Scientist: The target is NAD kinase (nadK) from Syntrophomonas wolfei subsp. wolfei: MKIILVNNRFKENTEKKAQEIAGQLSALNVEVIIDNGLDEPYAGTVDFIMVLGGDGTMLRAARRYGQRAIPVLGVNMGTVGFLSNIEINELAEYLPLILREEYSLEARMMLEVAVFQQQSLLTRVFCLNELLLRSNSPRMLSFALEISGQKLEPYRGDGLIVSTTTGSTAYSLSAGGPIADPQLDAFIVTPVASHIINKRPLVVSPEREISLHLLEEREAIIGIDGQIKMDFGAENRVLIKRAPHPLLMVNLKAKPFFTSIDRSLQRQ

The starting antibody Fv, numbered sequentially along each chain, is: VH: QVQLVQSGAEVKKPGSSVKVSCKASGGTFSSYAIHWVRQAPGQGLEWMGVIIPILGTADYNQRFKGRVTITADESTSTAYMELSSLRSEDTAVYYCARGHTYKYSSGYFDYWGQGTLVTVSS VL: DIVMTQTPLSLSVTPGQPASISCRSSQSLLHSSGYNYLHWYLQKPGQSPQLLIYLGSNRASGVPDRFSGSGSGTDFTLKISRVEAEDVGVYYCMQALQTPLTFGQGTKLEIK

Computed backbone of the complex, before any changes:
């Protein structure tokens, strides 16, 4: 069995704990690849991904590995979040089940984001929570939203969020979007500080394609999962689709989404 | 209590197709592999293929070489096996079985359907 | 394809006596995880197969402790320490190391 162990090298205790866990796994004849974010994603075949940390570390793992159909387990290291399944002090208890592959999987929809300059593809990224289009100046944006070729009335405001249902509890929520059951596949399209009073959040079929472009020259940014930023201008457009593969989240311990919403939304 | 309930027996002519359903209840459907296994009268078990509903992908025994198609409908928790260009030697009981994992291999079958008899006769 | 060979193909046992079934694979079923991907099923007369032993030696839920599995690599054995009337049926081994998944020919157990 070969496992990727994902940590965040900037968190004091995660690097040391990752080495401890790697040692424990090696003693059980498990080959361990450590991904602390410094190197390119591991390209070889692996059986399992273990994420040590909070939701931010899970988001990076999802962007790096989510399209590879590998089970991903979130191991909480003290910060309460939405994407961990077990606590670090429970890992020894659940390790036999992991090694025997005695766990269930939960699919979480991801976005495929393609950014163009004119007709040329600049970049393609995947994300678990959301794409944010926002102004990079004190001035509002004027931009077009198309859903499967259907042009909506122009938007005017600070920007727009296109999130997954998993992302519904992230920036989309703060911008006035609904909390969605993460087991649903959908886009949630949430305006940010819209000056057009009839621009309400939209829940959109995952089979749709979403396109965004600016209607006037402005400096804007595309944000991905709150962790990647790209310049976006009048010469650009972005196309958003459901990613080909969901993130396969490991479920070892029951974690009821609805009964835990208030605790998980507490300032973490 | 996981249960797998299959569609009823069918009598088919050579050259036709059959589609057998397997409805799962009492557990998670999409995160487990669904396998198809057949048993000709008086014979042993023969693995036909597998679908992984959460991935929407399937893998097949090459012996059936393009005659078998396995699909899944997550909304109804139902897997389907379609066998085309039927021959008399395809007369068998067809079973669905749940693998304990999402993978094409490595799984043991912890739950089995009741079986569906398909008779191919002229 | 991995060929699975069972011996004997038929077994007639006096109630209360032990029984032993051998399963041999054409290549090792020992995975790099340390597990042998070899499983045993029992098909009672008129019924679907049911899981008996998984990963070479683990009893499935509800399986009596008179059933045991052993072996590694290419050679595996299913033992019944004391055969009872409800043990009649056909026993199959199956490899799950790689697709296509393959079964042994089956061993029919009958009561004398």
């Amino acid at each position: 069995m070969k496992i990727i162990l994902v940590n965040n090298r900037f968190k004091e205790n995660t690097e040391k704990k990752a080495q401890e866990i790697a040692g424990q796994l090696s003693a059980l004849n498990v080959e361990v690849i450590i991904d602390n974010g410094l190197d390119e994603p591991y390209a070889g075949t692996v059986d399992f991904i273990m994420v040590l940390g909070g939701d931010g570390t899970m988001l990076r793992a999802a962007r790096r590995y989510g399209q590879r159909a590998i089970p991903v387990l979130g191991v909480n290291m003290g910060t309460v979040g939405f994407l961990s399944n077990i606590e670090i002090n429970e890992l020894a208890e659940y390790l036999p089940l992991i090694l025997r592959e005695e766990y269930s999987l939960e699919a979480r929809m991801m976005l495929e984001v393609a950014v163009f300059q004119q007709q040329s593809l600049l970049t393609r990224v995947f994300c678990l929570n959301e794409l944010l289009l926002r102004s990079n100046s004190p001035r509002m944006l004027s931009f077009a939203l198309e859903i499967s070729g259907q042009k909506l009335e122009p938007y005017r405001g600070d920007g727009l969020i296109v999130s997954t249902t998993t992302g519904s509890t992230a920036y989309s929520l703060s911008a006035g979007g609904p909390i969605a059951d993460p087991q649903l596949d959908a886009f949630i399209v949430t305006p940010v500080a819209s000056h057009i009073i009839n621009k309400r959040p939209l829940v959109v079929s995952p089979e749709r394609e979403i396109s965004l472009h600016l209607l006037e020259e402005r400096e804007a940014i595309i944000g991905i999962d709150g962790q990647i930023k790209m310049d976006f201008g009048a010469e650009n457009r972005v196309l958003i689709k459901r990613a080909p593969h969901p993130l396969l989240m490991v479920n070892l311990k029951a974690k009821p989404f609805f009964t835990s919403i208030d605790r998980s939304l507490q300032r973490q | 209590q996981v249960q797998l309930v299959q569609s009823g027996a069918e009598v088919k002519k050579p050259g036709s197709s059959v589609k057998v359903s397997c409805k799962a209840s009492g557990g998670t459907f999409s995160s487990y592999a669904i396998h198809w296994v057949r048993q000709a009268p008086g014979q042993g078990l023969e693995w036909m293929g597998v679908i992984i509903p959460i991935l929407g992908t399937a893998d097949y025994n090459q012996r059936f070489k393009g005659r078998v198609t396995i699909t899944a409908d997550e909304s109804t928790s139902t897997a389907y096996m379609e066998l085309s260009s039927l021959r008399s030697e395809d007369t068998a009981v067809y079973y669905c079985a749940r693998g304990h994992t999402y993978k094409y291999s490595s799984g043991y079958f912890d739950y089995w359907g009741q079986g569906t008899l398909v008779t191919v006769s002229s | 394809d991995i060929v699975m060979t069972q011996t004997p193909l038929s077994l007639s046992v006096t109630p209360g006596q032990p029984a032993s079934i051998s399963c041999r694979s054409s290549q090792s079923l020992l995975h790099s995880s340390g597990y042998n991907y070899l499983h045993w099923y029992l098909q009672k007369p008129g019924q679907s197969p049911q899981l008996l032993i998984y990963l070479g030696s683990n009893r499935a839920s509800g399986v009596p402790d008179r059933f045991s599995g052993s072996g590694s690599g290419t050679d595996f054995t299913l033992k019944i320490s004391r055969v009872e009337a409800e043990d009649v049926g056909v026993y199959y081994c199956m490899q799950a190391l790689q697709t296509p998944l393959t079964f042994g020919q089956g061993t029919k157990l009958e009561i004398k």

Colleague: All structures and outcomes here are computed predictions of the interface, untested by experiment.

Scientist: What happens with VH p.Tyr104Thr plus VL p.Tyr35Phe and p.Gln98Tyr?

Colleague: This candidate ranks as poorly as the start. Neither settles into a reliable binding position, so there are no contacts to compare.

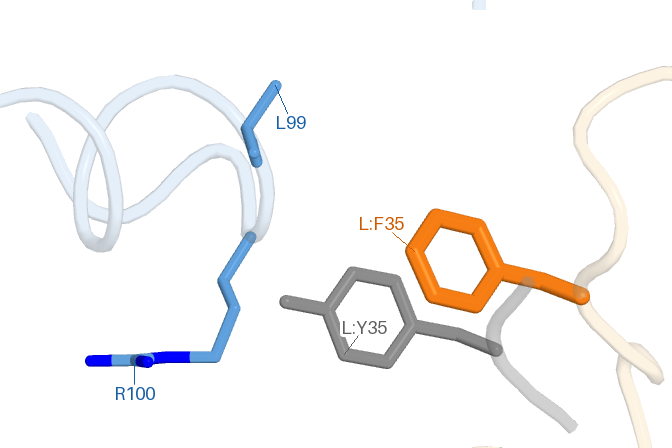
VL p.Tyr35Phe, with the old side chain gray, the new one orange, and target Leu99 and Arg100 blue. The close-ups each come from a single predicted structure, whose polar contacts are dashed; the text counts only contacts that most of the models share.

Scientist: And VH p.Ser31Phe and p.Tyr108Asn with VL p.Tyr35Gln?

Colleague: The ranking stays equally poor, and the antibody's placement remains uncertain.

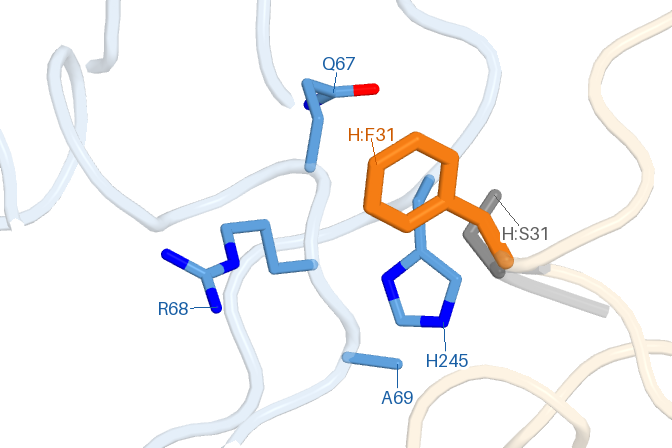
VH p.Ser31Phe, old binder overlaid on the new pose, with target Gln67, Arg68, Ala69 and His245.

Scientist: What about VL p.Tyr35Phe and p.Leu55Tyr?

Colleague: They rank no higher than the start. Aromatic rings at both positions yield no dependable interface.

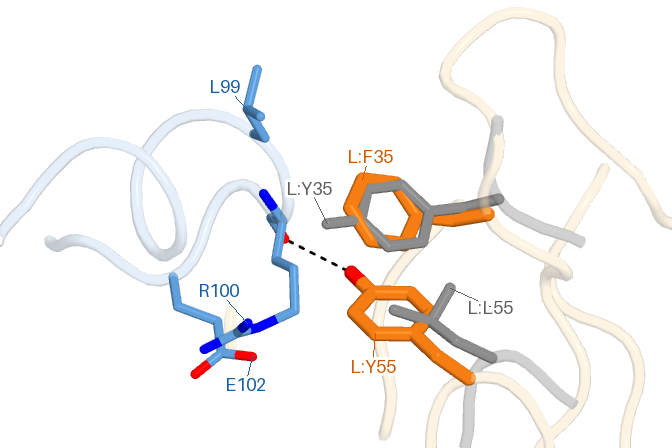
VL p.Tyr35Phe and p.Leu55Tyr with target Leu99, Arg100 and Glu102.

Scientist: VH p.Ala58Thr alone?

Colleague: It is predicted to make no difference. Adding a hydroxyl in CDR-H2 leaves the docking unresolved.

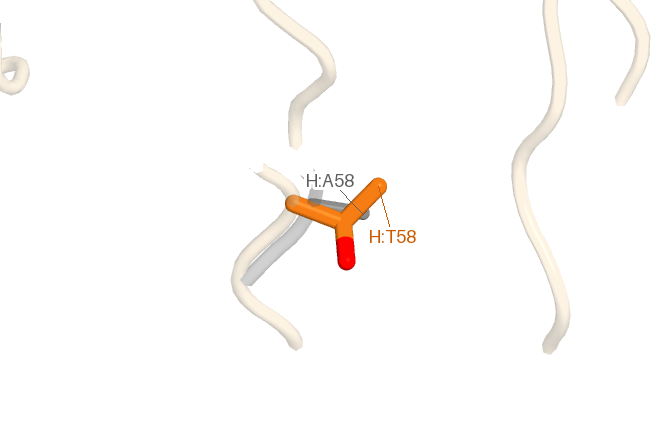
VH p.Ala58Thr, old binder overlaid on the new pose, with no target residue nearby.

Scientist: How about VH p.Lys103Glu with VL p.Tyr35Trp?

Colleague: That ranks just as low, so we keep the start. Reversing a CDR-H3 charge and enlarging a CDR-L1 ring produces no trustworthy pose.

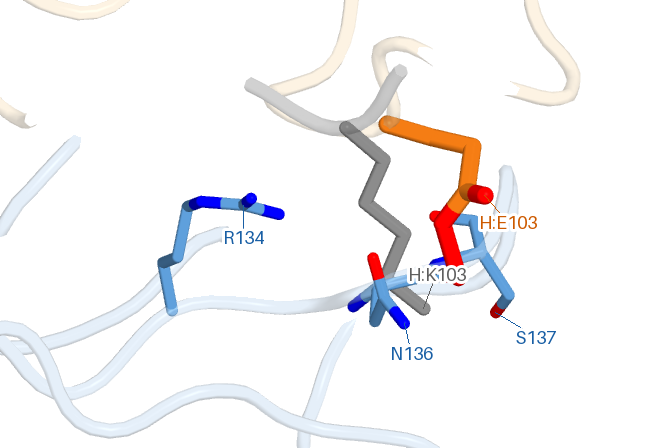
VH p.Lys103Glu, old binder overlaid on the new pose, with target Arg134, Asn136 and Ser137.

Scientist: And VH p.Tyr104Thr with VL p.Tyr35Phe and p.Leu55Arg?

Colleague: This ranks higher and becomes the best design so far. A credible pose appears, with VL Phe35 against target Leu99 and Arg100. VL Arg55, in CDR-L2, lies along Arg100 and hydrogen-bonds to its backbone, while VH Thr104 makes no lasting contact. The other two mutations appeared earlier without benefit, which points to arginine's reach and hydrogen-bond donors, though it isn't isolated.

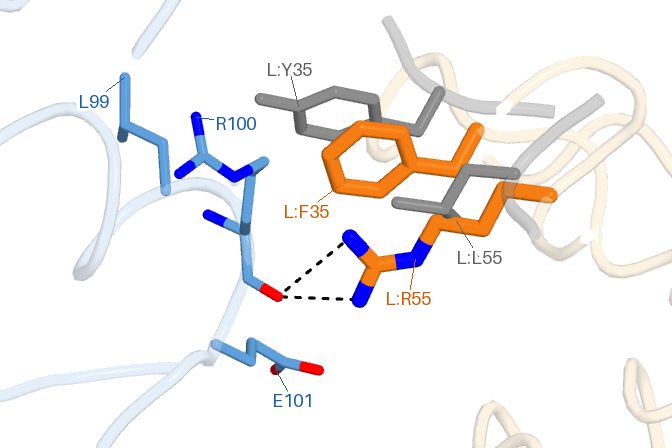
VL p.Tyr35Phe and p.Leu55Arg with target Leu99, Arg100 and Glu101.

Scientist: From there, what do VH p.Ser106Thr and VL p.Arg55Leu do?

Colleague: They are predicted to be harmful. The pose becomes unreliable again. VH Ser106 only grazes target Glu101, so the likelier cause is that leucine's side chain cannot hydrogen-bond to target Arg100.

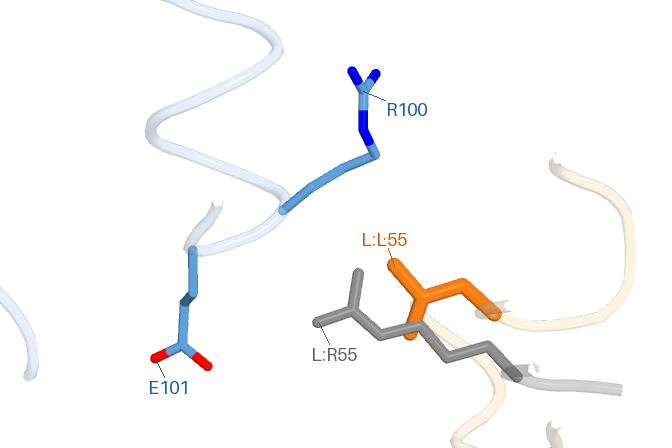
VL p.Arg55Leu with target Arg100 and Glu101.

Scientist: Suppose VL p.Arg55Leu comes with VH p.Thr28Tyr instead?

Colleague: That candidate also ranks lower, with no convincing placement. VH Thr28, in CDR-H1, merely brushes target Leu105, so suspicion again falls on losing the arginine.

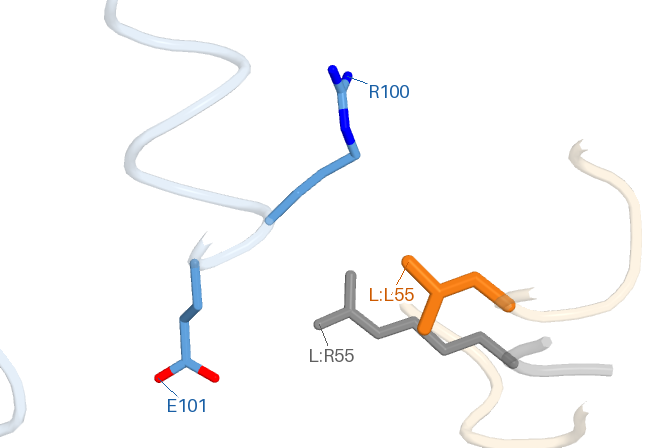
VL p.Arg55Leu beside target Arg100 and Glu101.

Scientist: And VL p.Arg55Leu with VH p.Tyr102Phe?

Colleague: The pair is predicted to diminish binding, so VL Arg55 stays. VH Tyr102, in CDR-H3, rests against target Pro71 and Leu105. Phenylalanine keeps the ring, yet without the hydroxyl and the arginine, no reliable pose remains.

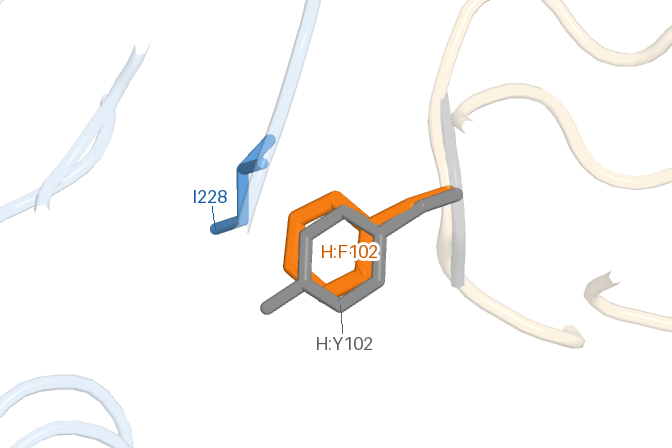
VH p.Tyr102Phe, old binder overlaid on the new pose, with target Ile228.

Scientist: What about VH p.Gly56Asp, p.Tyr102Trp and p.Ser106His, together with VL p.Ser33Ile and p.Arg55Leu?

Colleague: Predicted affinity is far higher, and all five carry forward. VH Trp102 spreads its larger ring over target Tyr103 as well as Pro71 and Leu105. VH His106 hydrogen-bonds to target Glu101, which serine hardly reached, and VL Ile33 turns a glancing touch on target Met1 into hydrophobic packing. VH Asp56 has no stable partner.

Elsewhere, VH His100 gains a hydrogen bond to the target's Arg100 backbone and contact with Glu102, while VH Leu55 leaves target Ala69. VL Leu55 still touches Arg100, without arginine's hydrogen bond. The new contacts apparently make that bond dispensable, but no single mutation can take the credit.

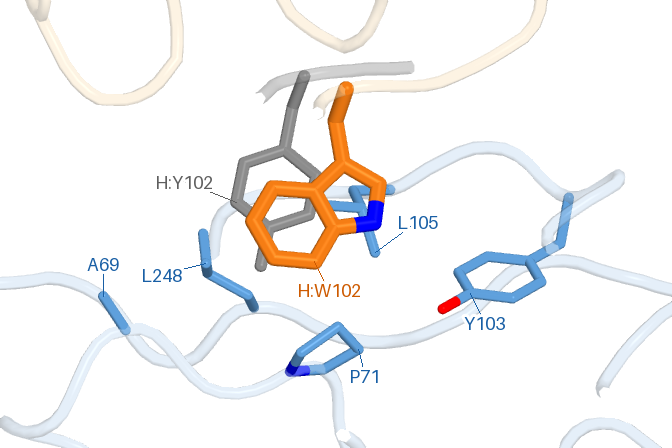
VH p.Tyr102Trp with target Ala69, Pro71, Tyr103, Leu105 and Leu248.

Scientist: How do VH p.His35Ser and p.Asp56Gly fare?

Colleague: They rank slightly lower and are dropped. Neither position steadily touches the target before or after, so contacts don't explain the dip.

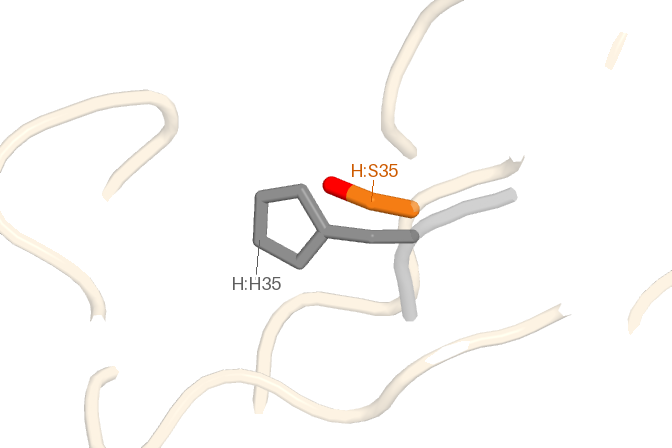
VH p.His35Ser, with no target residue close enough to draw.

Scientist: And VH p.Asp56Gly with p.Thr104Pro?

Colleague: Together they are predicted to be helpful, and both stay. Neither residue engages the target, but VH Lys103 gains a salt bridge to target Asp47, VH Leu55 returns to target Ala69, and VL His31 meets target Met1. Proline may stiffen CDR-H3 and position the neighbouring lysine, although the glycine could also contribute.

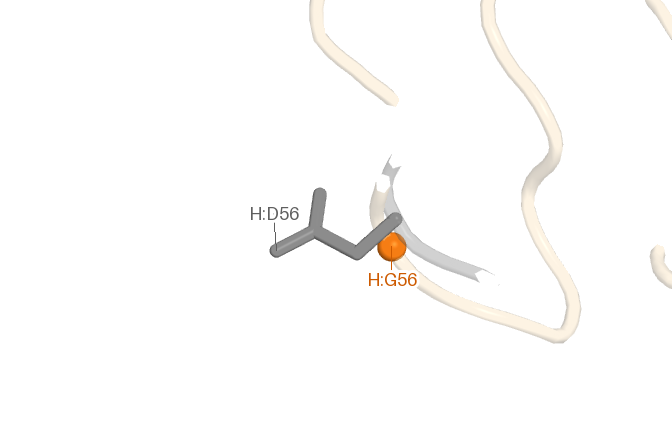
VH p.Asp56Gly, with no target residue nearby.

Scientist: What comes of VL p.Leu55Phe and p.Asn58Asp?

Colleague: They are predicted to boost binding, giving a new best design so far. Both CDR-L2 residues face target Arg100: Phe55 packs there as leucine did, and Asp58 forms a salt bridge where asparagine had no steady contact. A ring and a negative charge both suit arginine's flat, positive end, which plausibly outweighs VH Ile54 losing touch with target Glu106.

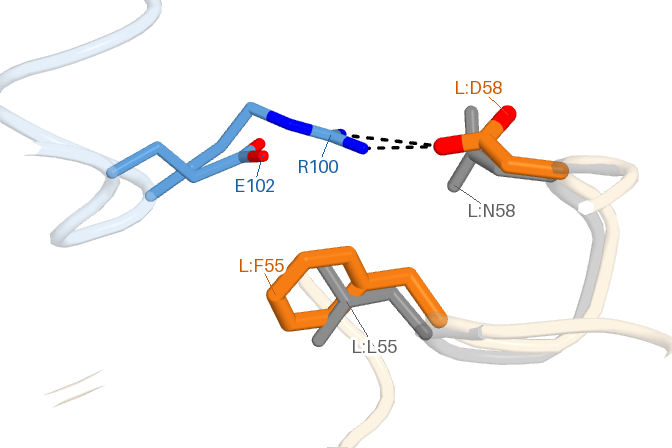
VL p.Leu55Phe and p.Asn58Asp with target Arg100 and Glu102.

Scientist: And VL p.His31Arg with p.Phe35Leu, in CDR-L1?

Colleague: This candidate ranks higher, so both are kept. VL Arg31 trades histidine's packing against target Met1 for a salt bridge to Asp47. The smaller VL Leu35 retains target Arg100 but gives up Leu99. Meanwhile, VH Ser31 shifts from leaning on target Leu105 to hydrogen-bonding with its backbone. The polar gains may more than repay the lost packing.

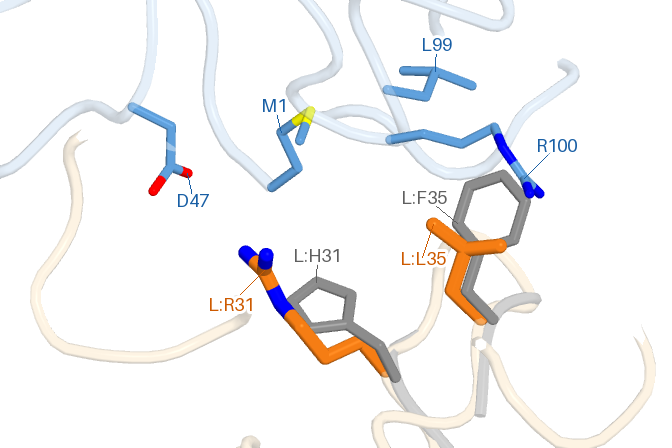
VL p.Phe35Leu and p.His31Arg with target Met1, Asp47, Leu99 and Arg100.

Scientist: What does VL p.Ser32Asp do?

Colleague: It is predicted to be harmless, ranking about the same, and isn't adopted. Either residue makes a backbone hydrogen bond with target Asn29, which may be why the side chain matters little.

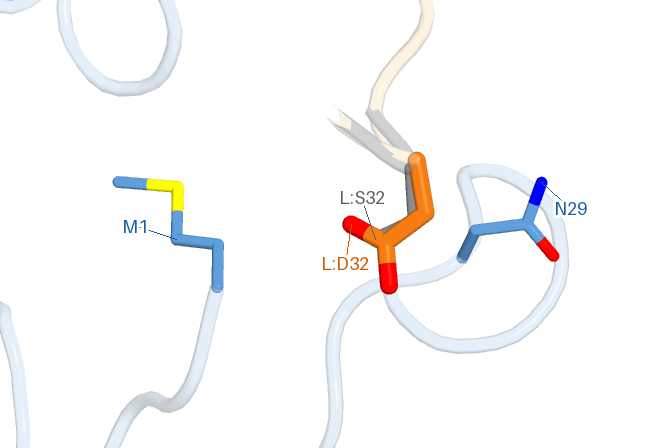
VL p.Ser32Asp with target Met1 and Asn29.

Scientist: And VH p.His100Asp with p.Trp102Thr?

Colleague: Predicted affinity is lower, so neither is kept. VH Asp100 loses histidine's hydrogen bond to the target's Arg100 backbone and puts a negative charge beside Glu102. VH Thr102 reaches target Leu105 but no longer Pro71. VH Leu55 also loses target Ala69 and Leu248, and VH Lys103 its bridge to Asp47.

New packing by VH Ser31, Tyr32 and Thr101, on target Leu105, Ser104 and Glu101 respectively, apparently cannot compensate. Both repulsion and the missing ring could be responsible.

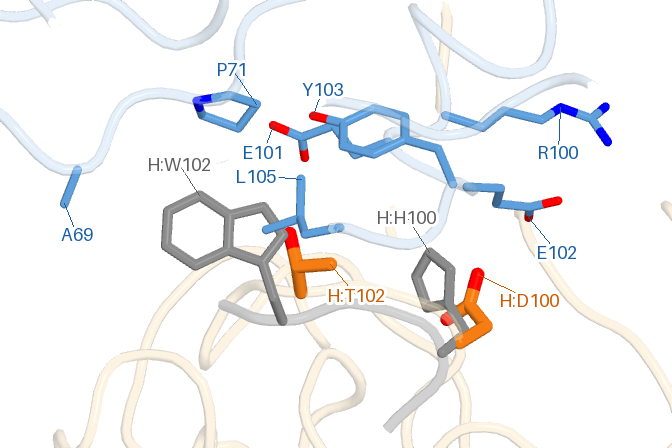
VH p.Trp102Thr and p.His100Asp with target residues including Pro71, Arg100, Glu102 and Leu105.

Scientist: Which design is best overall?

Colleague: The one carrying VH p.Tyr102Trp, p.Tyr104Pro and p.Ser106His, with VL p.His31Arg, p.Ser33Ile, p.Tyr35Leu, p.Leu55Phe and p.Asn58Asp. It ranks far higher than the start and has a confidently predicted interface: VH: QVQLVQSGAEVKKPGSSVKVSCKASGGTFSSYAIHWVRQAPGQGLEWMGVIIPILGTADYNQRFKGRVTITADESTSTAYMELSSLRSEDTAVYYCARGHTWKPSHGYFDYWGQGTLVTVSS VL: DIVMTQTPLSLSVTPGQPASISCRSSQSLLRSIGLNYLHWYLQKPGQSPQLLIYFGSDRASGVPDRFSGSGSGTDFTLKISRVEAEDVGVYYCMQALQTPLTFGQGTKLEIK

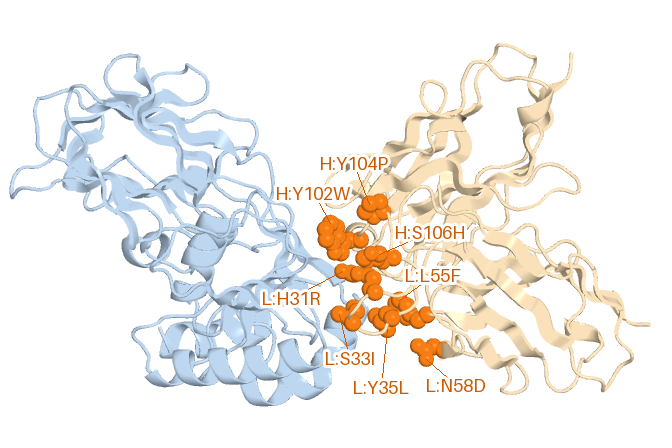
The final complex, with the target pale blue, the binder pale orange and side chains differing from the start as orange spheres.

Scientist: So what does this target want from a binder?

Colleague: The predictions favor surrounding target Arg100 with nonpolar side chains at VL 35 and 55, a carboxylate at VL 58, and a hydrogen bond to its backbone from VH His100. The target's acids suit positive or hydrogen-bonding partners: VL Arg31 and VH Lys103 for Asp47, VH Lys103 and His106 for Glu101, and VH Tyr108 for Glu102.

They also favor hydrophobic cover, with a large ring at VH 102 over target Pro71 and Leu105, VH Ile54 and Leu55 around target Leu248, and VL Ile33 on target Met1. Proline at VH 104 may support the loop. They argue against pairing an acid at VH 100 with a small residue at VH 102, and against removing VL Arg55 before other contacts secure the pose. Most mutations come in groups, so these preferences are best supported in combination.